# Design review: a minibinder against a bacterial TNT domain-containing protein

Target sequence: MDEAGHIIWPPNRGFAGEPKSTFLETGSRVDRYGYEGGTFVSPEGTPYLNRSLAPGTDLQPYNVYEVVKPVEVQAGEIAPWFDQPGGGLQYEFSKPINELIEDGTLRRVGP

Starting binder, 88 residues: GFSPEQQDLIRLLAEISNLLLKPDAAKYMNEVEAKLDEIEKKYGKKIKEWAKNQDAIAAEVGKRGGMSEAAAKKTVKFLFKALIRRAQ

In silico complex, binder last:
Amino acid sequence: MDEAGHIIWPPNRGFAGEPKSTFLETGSRVDRYGYEGGTFVSPEGTPYLNRSLAPGTDLQPYNVYEVVKPVEVQAGEIAPWFDQPGGGLQYEFSKPINELIEDGTLRRVGP
Amino acid sequence: GFSPEQQDLIRLLAEISNLLLKPDAAKYMNEVEAKLDEIEKKYGKKIKEWAKNQDAIAAEVGKRGGMSEAAAKKTVKFLFKALIRRAQ
């Protein structure tokens, strides 16, 4: 938050700059803290502090996913948010994770 | 118990906390900021005093918002920090 007490909302859906389109390849592993109605993941093992998640998100479900079919994502560095430093990498899917599991693009493999 | 004004604060904090914990919280920026503005307008002079009891407030936020007390404590701590700064 800023010195006046306003939350600093990153303008690019949490990306520090302009995200770039890329493909996640079969066998890639990504993870997420949070519910599968969301579209954001990070490379498996990205430190929690580098994800800039809302306070309390670390107590939500944590899952690891494996990419089964190559899938297009928007990829980029995570901006500072919620008094967290960011600096991790995030991938944004074009659909919610639960739909990607249902259509066979992703599968749950952990924690 | 909590006074009627404290109950209104608890409601607003629970609503904000639930929005922040939803998938893709950035979608709710305007609603979150509007609720913080409402708290500041109504209760800005009382925020520092109520912050002394923030753990008890967070417990009630958790109950009312349907979240764990541990998650509510983290979110409420962050929100009180914001509200104290706004009240300066």

The site on this TNT domain-containing protein is mostly loops. In the starting model, binder helix 3 lies against the target's N-terminal stretch from Met1 to Ile7 and reaches target Pro55, Phe82 and Asp83. Helix 2 meets target Ile7, Trp9 and Trp81. The end of helix 1 sits by target Gly56 and Gln60, and the loop after it rests on target Gly37 and Gly38.

All structures and binding outcomes here are computed predictions, not measurements. Each design makes substitutions in the incumbent, the best binder so far, and they carry forward only if it ranks better.

1. Phe78His ranks far worse than the starting design. On helix 3, Phe78 sits among target Met1, Ile7, Pro55 and Phe82. Histidine is smaller and more polar, which probably suits this hydrophobic pocket poorly, but the model cannot place the variant reliably, so its contacts are unknown.

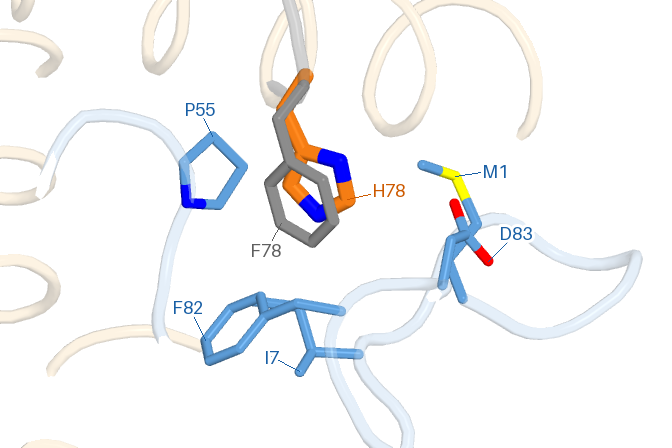
Phe78His with the old side chain in gray, the new one in orange, and target Met1, Ile7, Pro55, Phe82 and Asp83 in blue. These views use one predicted model apiece and draw its polar contacts as dashes; the text goes by what most predictions agree on, which may be fewer bonds.

2. Met29Gln is predicted to bind much more tightly and becomes the incumbent. This helix 2 position lies against target Trp9 with either side chain, so the contacts do not explain the gain. One possibility is that a polar amide is better suited to a partly exposed place beside the indole ring.

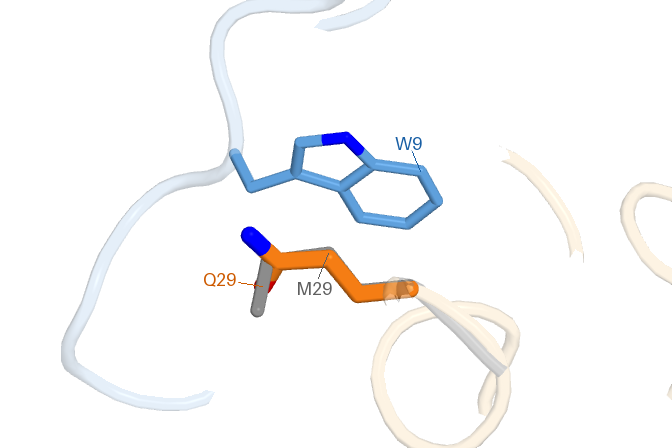
Met29Gln beside target Trp9.

3. Ala82Pro has a strongly negative predicted effect. Both residues touch target Met1, but binder Phe78 loses its own contact with Met1, while binder Leu36 gains one with target Ile7. Proline lacks the backbone NH needed for helical hydrogen bonding and may distort helix 3 a turn away from Phe78.

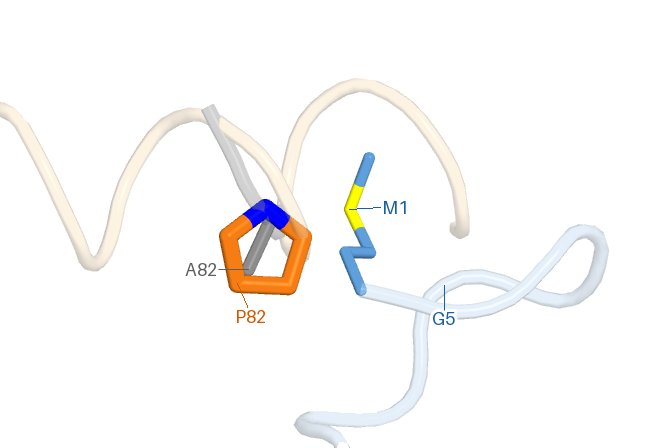
Ala82Pro with target Met1 and Gly5.

4. Leu21Ile + Arg86Phe ranks far below the incumbent. Binder Leu21, near the end of helix 1, normally contacts target Gly56 and Gln60, and binder Arg86 on helix 3 hydrogen-bonds to target His6 and the Gly5 backbone. Phenylalanine cannot supply side-chain hydrogen bonds, and β-branched isoleucine is less favorable in a helix. Either could matter, and there is no dependable model of the complex to inspect.

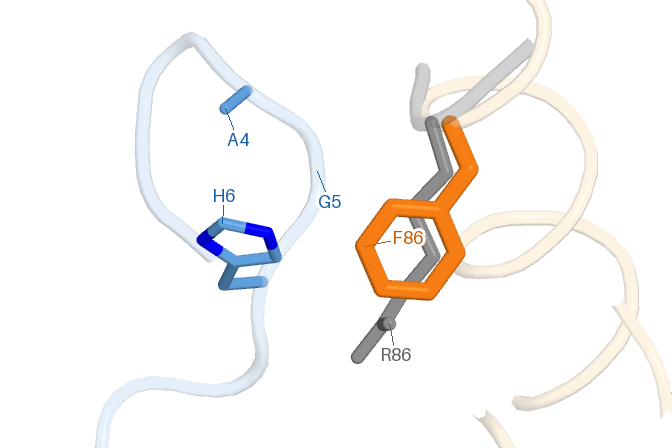
Arg86Phe near target Ala4, Gly5 and His6.

5. Phe78Leu is predicted to bind much more weakly. Of the pocket that the ring occupied, leucine only grazes target Met1. Other contacts rearrange, with binder Leu20 leaving target Phe82 and binder Pro23 trading target Gly37 for Arg32 and Leu53. Hydrophobicity alone seems insufficient at position 78 without the reach of a large ring.

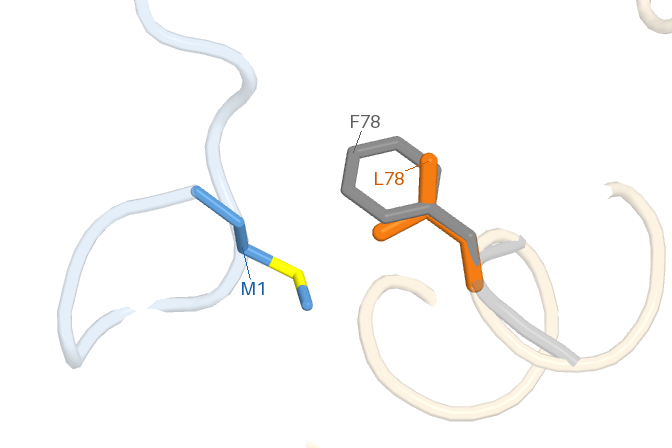
Phe78Leu with target Met1, the previous binder superimposed on the new pose.

6. Ala71Lys + Arg86Lys ranks worse. On helix 3, Lys71 reaches further than alanine, hydrogen-bonding to target Tyr35 and lying against Leu59 and Gln60. Lys86 keeps the bond to target His6 but loses the one to the Gly5 backbone, and binder Thr75 loses its bond to the target Pro55 backbone. These losses may outweigh the additions, though neither substitution is tested alone.

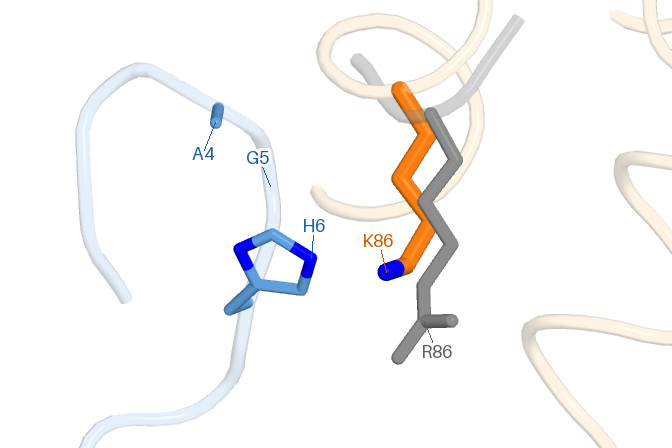
Arg86Lys near target Ala4, Gly5 and His6.

7. Phe78Trp is predicted to be helpful and joins Gln29 in the incumbent. Tryptophan keeps the contacts with target Met1, Ile7, Pro55 and Phe82 and adds a hydrogen bond to target Asp83. The indole plausibly fills the hydrophobic pocket while offering its NH to the acidic rim. Binder Leu36 and Ala71 also settle against target Ile7 and Leu59, respectively.

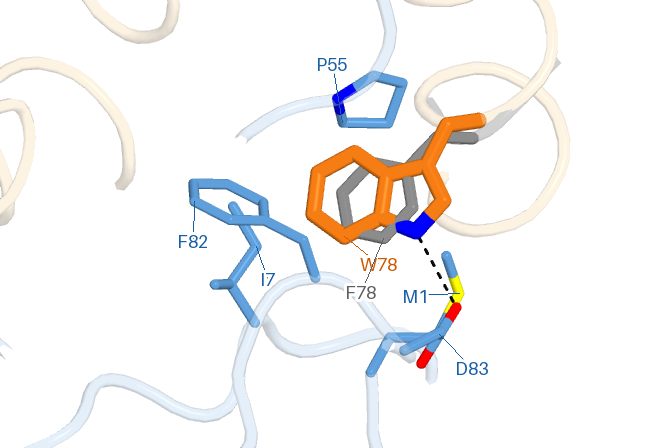
Phe78Trp among target Met1, Ile7, Pro55, Phe82 and Asp83.

8. For Tyr28Phe, the predicted effect is negative. Tyr28 on helix 2 has no consistent contact with the target, and phenylalanine only brushes target Trp9. Elsewhere, binder Leu21 loses its backbone hydrogen bond to target Gln60 while binder Asp24 gains a bond to the target Thr39 backbone. These mixed changes give no clear reason why the hydroxyl matters.

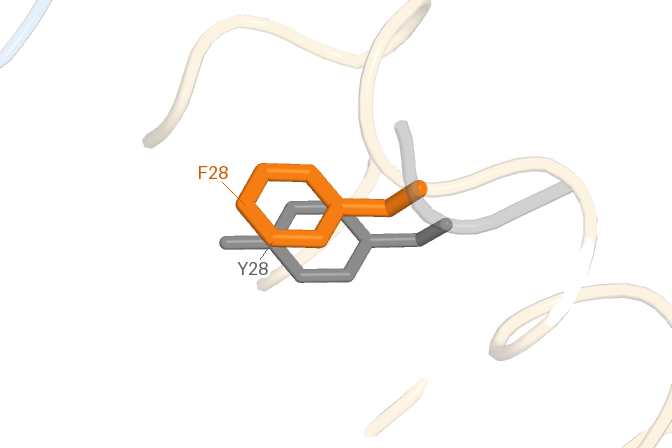
Tyr28Phe, with no target residue near enough to show.

9. Leu21Ser + Leu36Asn is predicted to be very harmful. Leu21 rests on target Gly56 and Thr57, and Leu36 on helix 2 covers target Ile7. Serine keeps only a glancing contact with target Gln60, and asparagine hardly reaches Ile7. Lost nonpolar packing is the likely cost, but it cannot be divided between the positions.

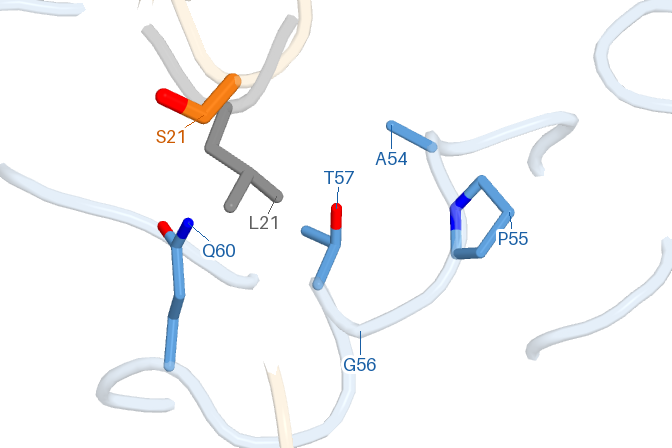
Leu21Ser with target Ala54 to Thr57 and Gln60.

10. Leu21Phe + Lys81Gln ranks far worse. Phe21 touches target Gly56 and Gln60 but lacks leucine's contact with Thr57 and its backbone hydrogen bond to Gln60. On helix 3, Gln81 meets target Met1 as lysine did. The ring may fit poorly, or the positive charge may be missed near target Asp83, which paired with binder Lys81 in the starting model.

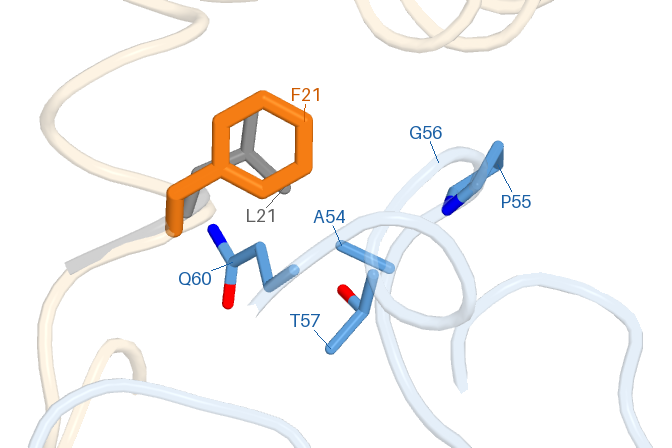
Leu21Phe with target Ala54 to Thr57 and Gln60.

11. With Ala82Glu, the binder is predicted to bind much more weakly. Alanine's contact with target Met1 disappears, and glutamate finds no lasting partner. The whole binder shifts, separating its Ala26 from target Trp81 and its Gln29 from target Trp9 while forming other contacts through its Leu20 and Asp24. A long, charged side chain probably cannot be accommodated where the methyl group sat.

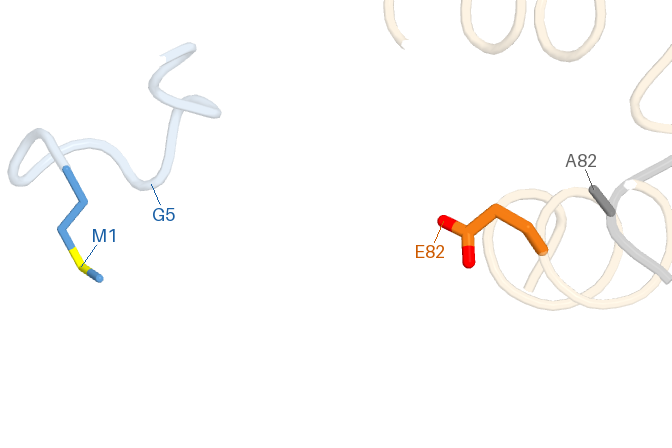
Ala82Glu with target Met1 and Gly5.

12. Ala82Pro, now in the Trp78 background, again ranks far worse. Proline still touches target Met1, but binder Trp78 loses Met1 just as Phe78 did, and binder Ala71 leaves target Leu59. The repeated pattern supports the inference that proline disturbs how helix 3 presents its side chains.

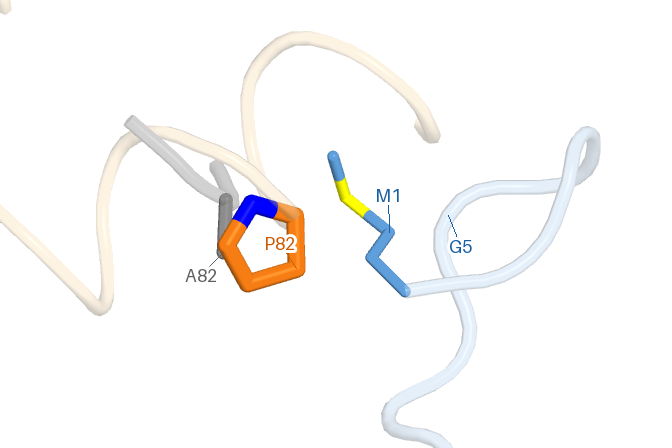
Ala82Pro beside target Met1 and Gly5.

13. The predicted effect of Leu21Ser + Arg85Lys is strongly negative. Ser21 gives up the contacts with target Gly56 and Thr57 and the hydrogen bond to Gln60. Lys85 on helix 3 stays against target Met1 and Gly5 but lacks arginine's bond to the Asp2 backbone. Conserving the charge does not conserve that bond, although serine could account for much of the decline.

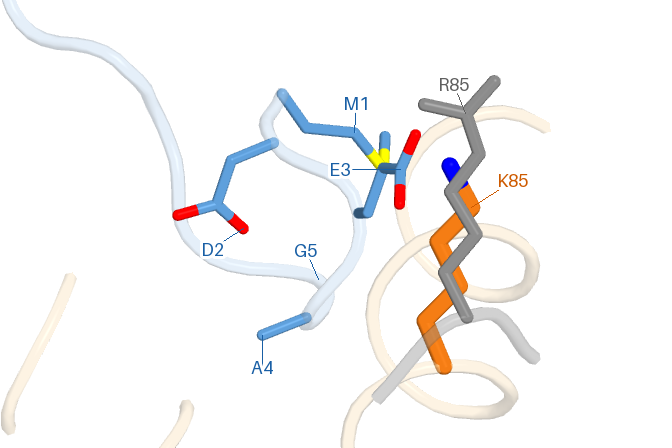
Arg85Lys along target Met1 to Gly5.

14. Gln29Met, a return to the starting residue, ranks far below the incumbent. Both side chains again lie against target Trp9, leaving the cause unexplained. The preference for glutamine nevertheless holds with either phenylalanine or tryptophan at binder position 78.

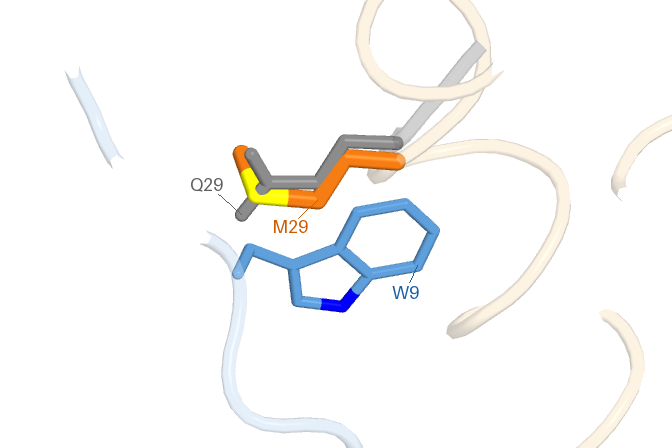
Gln29Met beside target Trp9.

15. Ala26Asp is predicted to be harmful. Near the start of helix 2, alanine touches target Trp81, whereas aspartate contacts target Arg13 without forming a salt bridge. Binder Leu21 also loses target Gly56. A nearby positive charge apparently does not compensate for replacing a nonpolar group beside the indole.

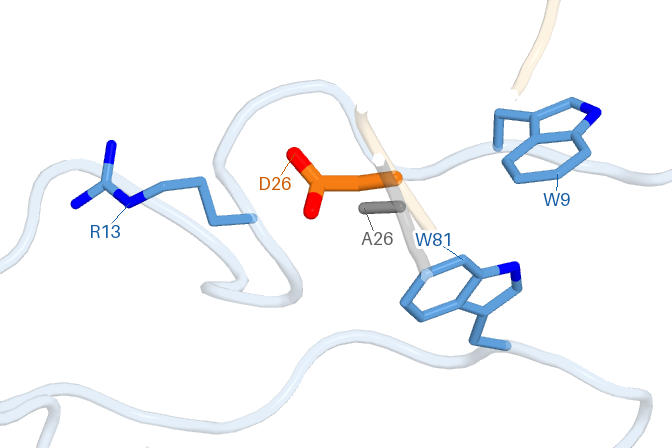
Ala26Asp with target Trp9, Arg13 and Trp81.

16. Leu21Glu + Trp78Tyr is predicted to bind far more weakly. Tyrosine keeps the pocket contacts and touches target Asp83, but does not hydrogen-bond to it. Glu21 retains the backbone bond to target Gln60 while losing the packing against Gly56 and Thr57. Either loss could contribute, so the effect of tyrosine alone remains open.

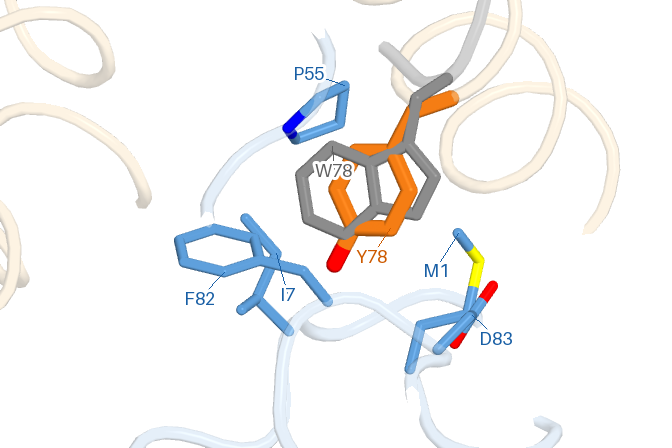
Trp78Tyr among target Met1, Ile7, Pro55, Phe82 and Asp83.

17. Pro23Thr ranks worse. In the loop between helices 1 and 2, proline lies on target Gly37 and Gly38, while threonine only skims target Arg32. Binder Lys22 gains contact with target Tyr35, and binder Asp24 with target Gly38 and Thr39, without making up the difference. The exposed backbone of the glycines may be better covered by a ring.

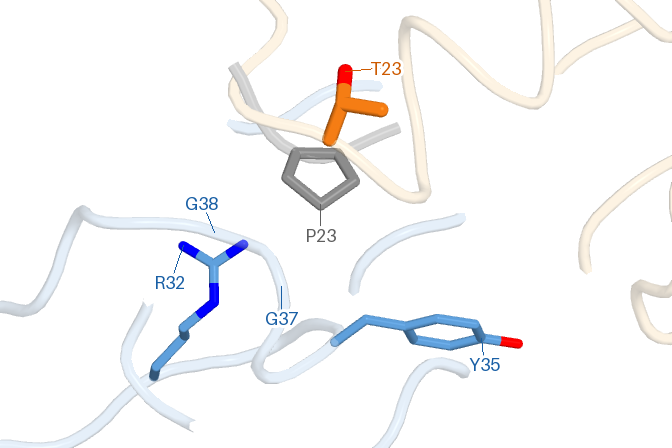
Pro23Thr with target Arg32, Tyr35, Gly37 and Gly38.

18. Pro23Tyr + Ala26Val has a positive predicted effect, and both pass into the incumbent. Tyr23 lies against target Tyr35 and Gly37 and hydrogen-bonds through its backbone to target Arg32, as binder Lys22 now does too. Val26 keeps target Trp81 and adds Pro10, Arg13 and Phe40. Binder Leu21 exchanges its hydrogen bond to target Gln60 for packing against Gln60 and Ala54. Both larger side chains seem to fill available space, but neither can be credited separately.

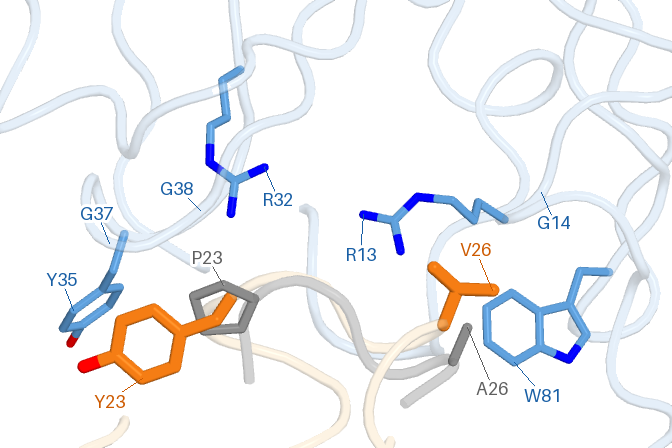
Pro23Tyr + Ala26Val with target Arg13, Gly14, Arg32, Tyr35, Gly37, Gly38 and Trp81.

19. Leu36Trp is predicted to bind more weakly. Tryptophan touches target Ile7 as leucine did and gains no new partner. Binder Glu33 loses its packing against target Trp9, and binder Arg86 loses a backbone hydrogen bond with target Ala4. The extra bulk may push the target's N-terminal stretch out of place.

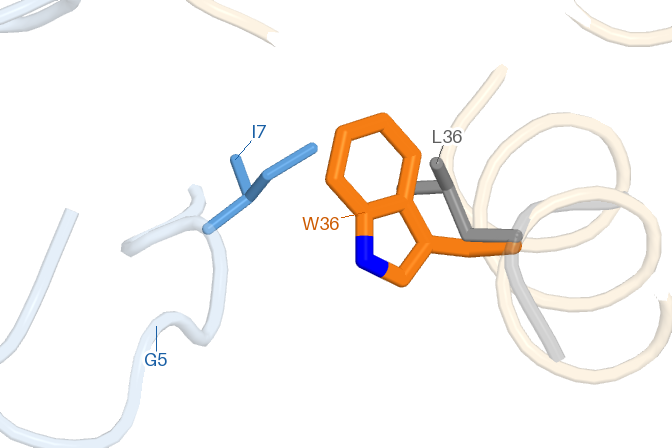
Leu36Trp with target Gly5 and Ile7.

The best design overall carries Pro23Tyr + Ala26Val + Met29Gln + Phe78Trp. It ranks far better than the start, and its interface is modelled with confidence.

Final binder: GFSPEQQDLIRLLAEISNLLLKYDAVKYQNEVEAKLDEIEKKYGKKIKEWAKNQDAIAAEVGKRGGMSEAAAKKTVKWLFKALIRRAQ

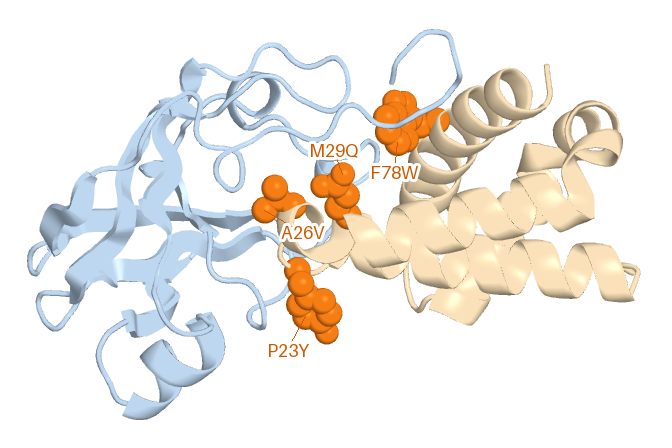
The final complex, with the target in pale blue, the binder in pale orange and the substituted side chains as orange spheres.

For this target, the predictions favor a large aromatic at binder position 78, best of all tryptophan, which spans target Met1, Ile7, Pro55 and Phe82 and bonds to Asp83. They strongly favor glutamine over methionine at 29, beside target Trp9, and small, helix-compatible alanine at 82, against target Met1. Around the binder loop, they favor a ring at 23 with a compact nonpolar residue at 26, tyrosine and valine being the best pair tried.

The preferred designs also keep leucines at binder positions 21 and 36 for packing, and arginines at 85 and 86 for hydrogen bonds to the target's N-terminal backbone. The evidence for 21, 85 and 86 comes only from paired substitutions. Binder Glu33 bonds to target Trp9, and binder Asp24 and Lys74 form salt bridges with target Arg32 and Asp58, respectively, but these binder positions are untested.

The predictions argue against histidine or leucine at binder position 78, proline or glutamate at 82, threonine at 23, aspartate at 26 and tryptophan at 36. They also disfavor removing the hydroxyl of binder Tyr28, which suggests that a residue can matter without steadily touching the target.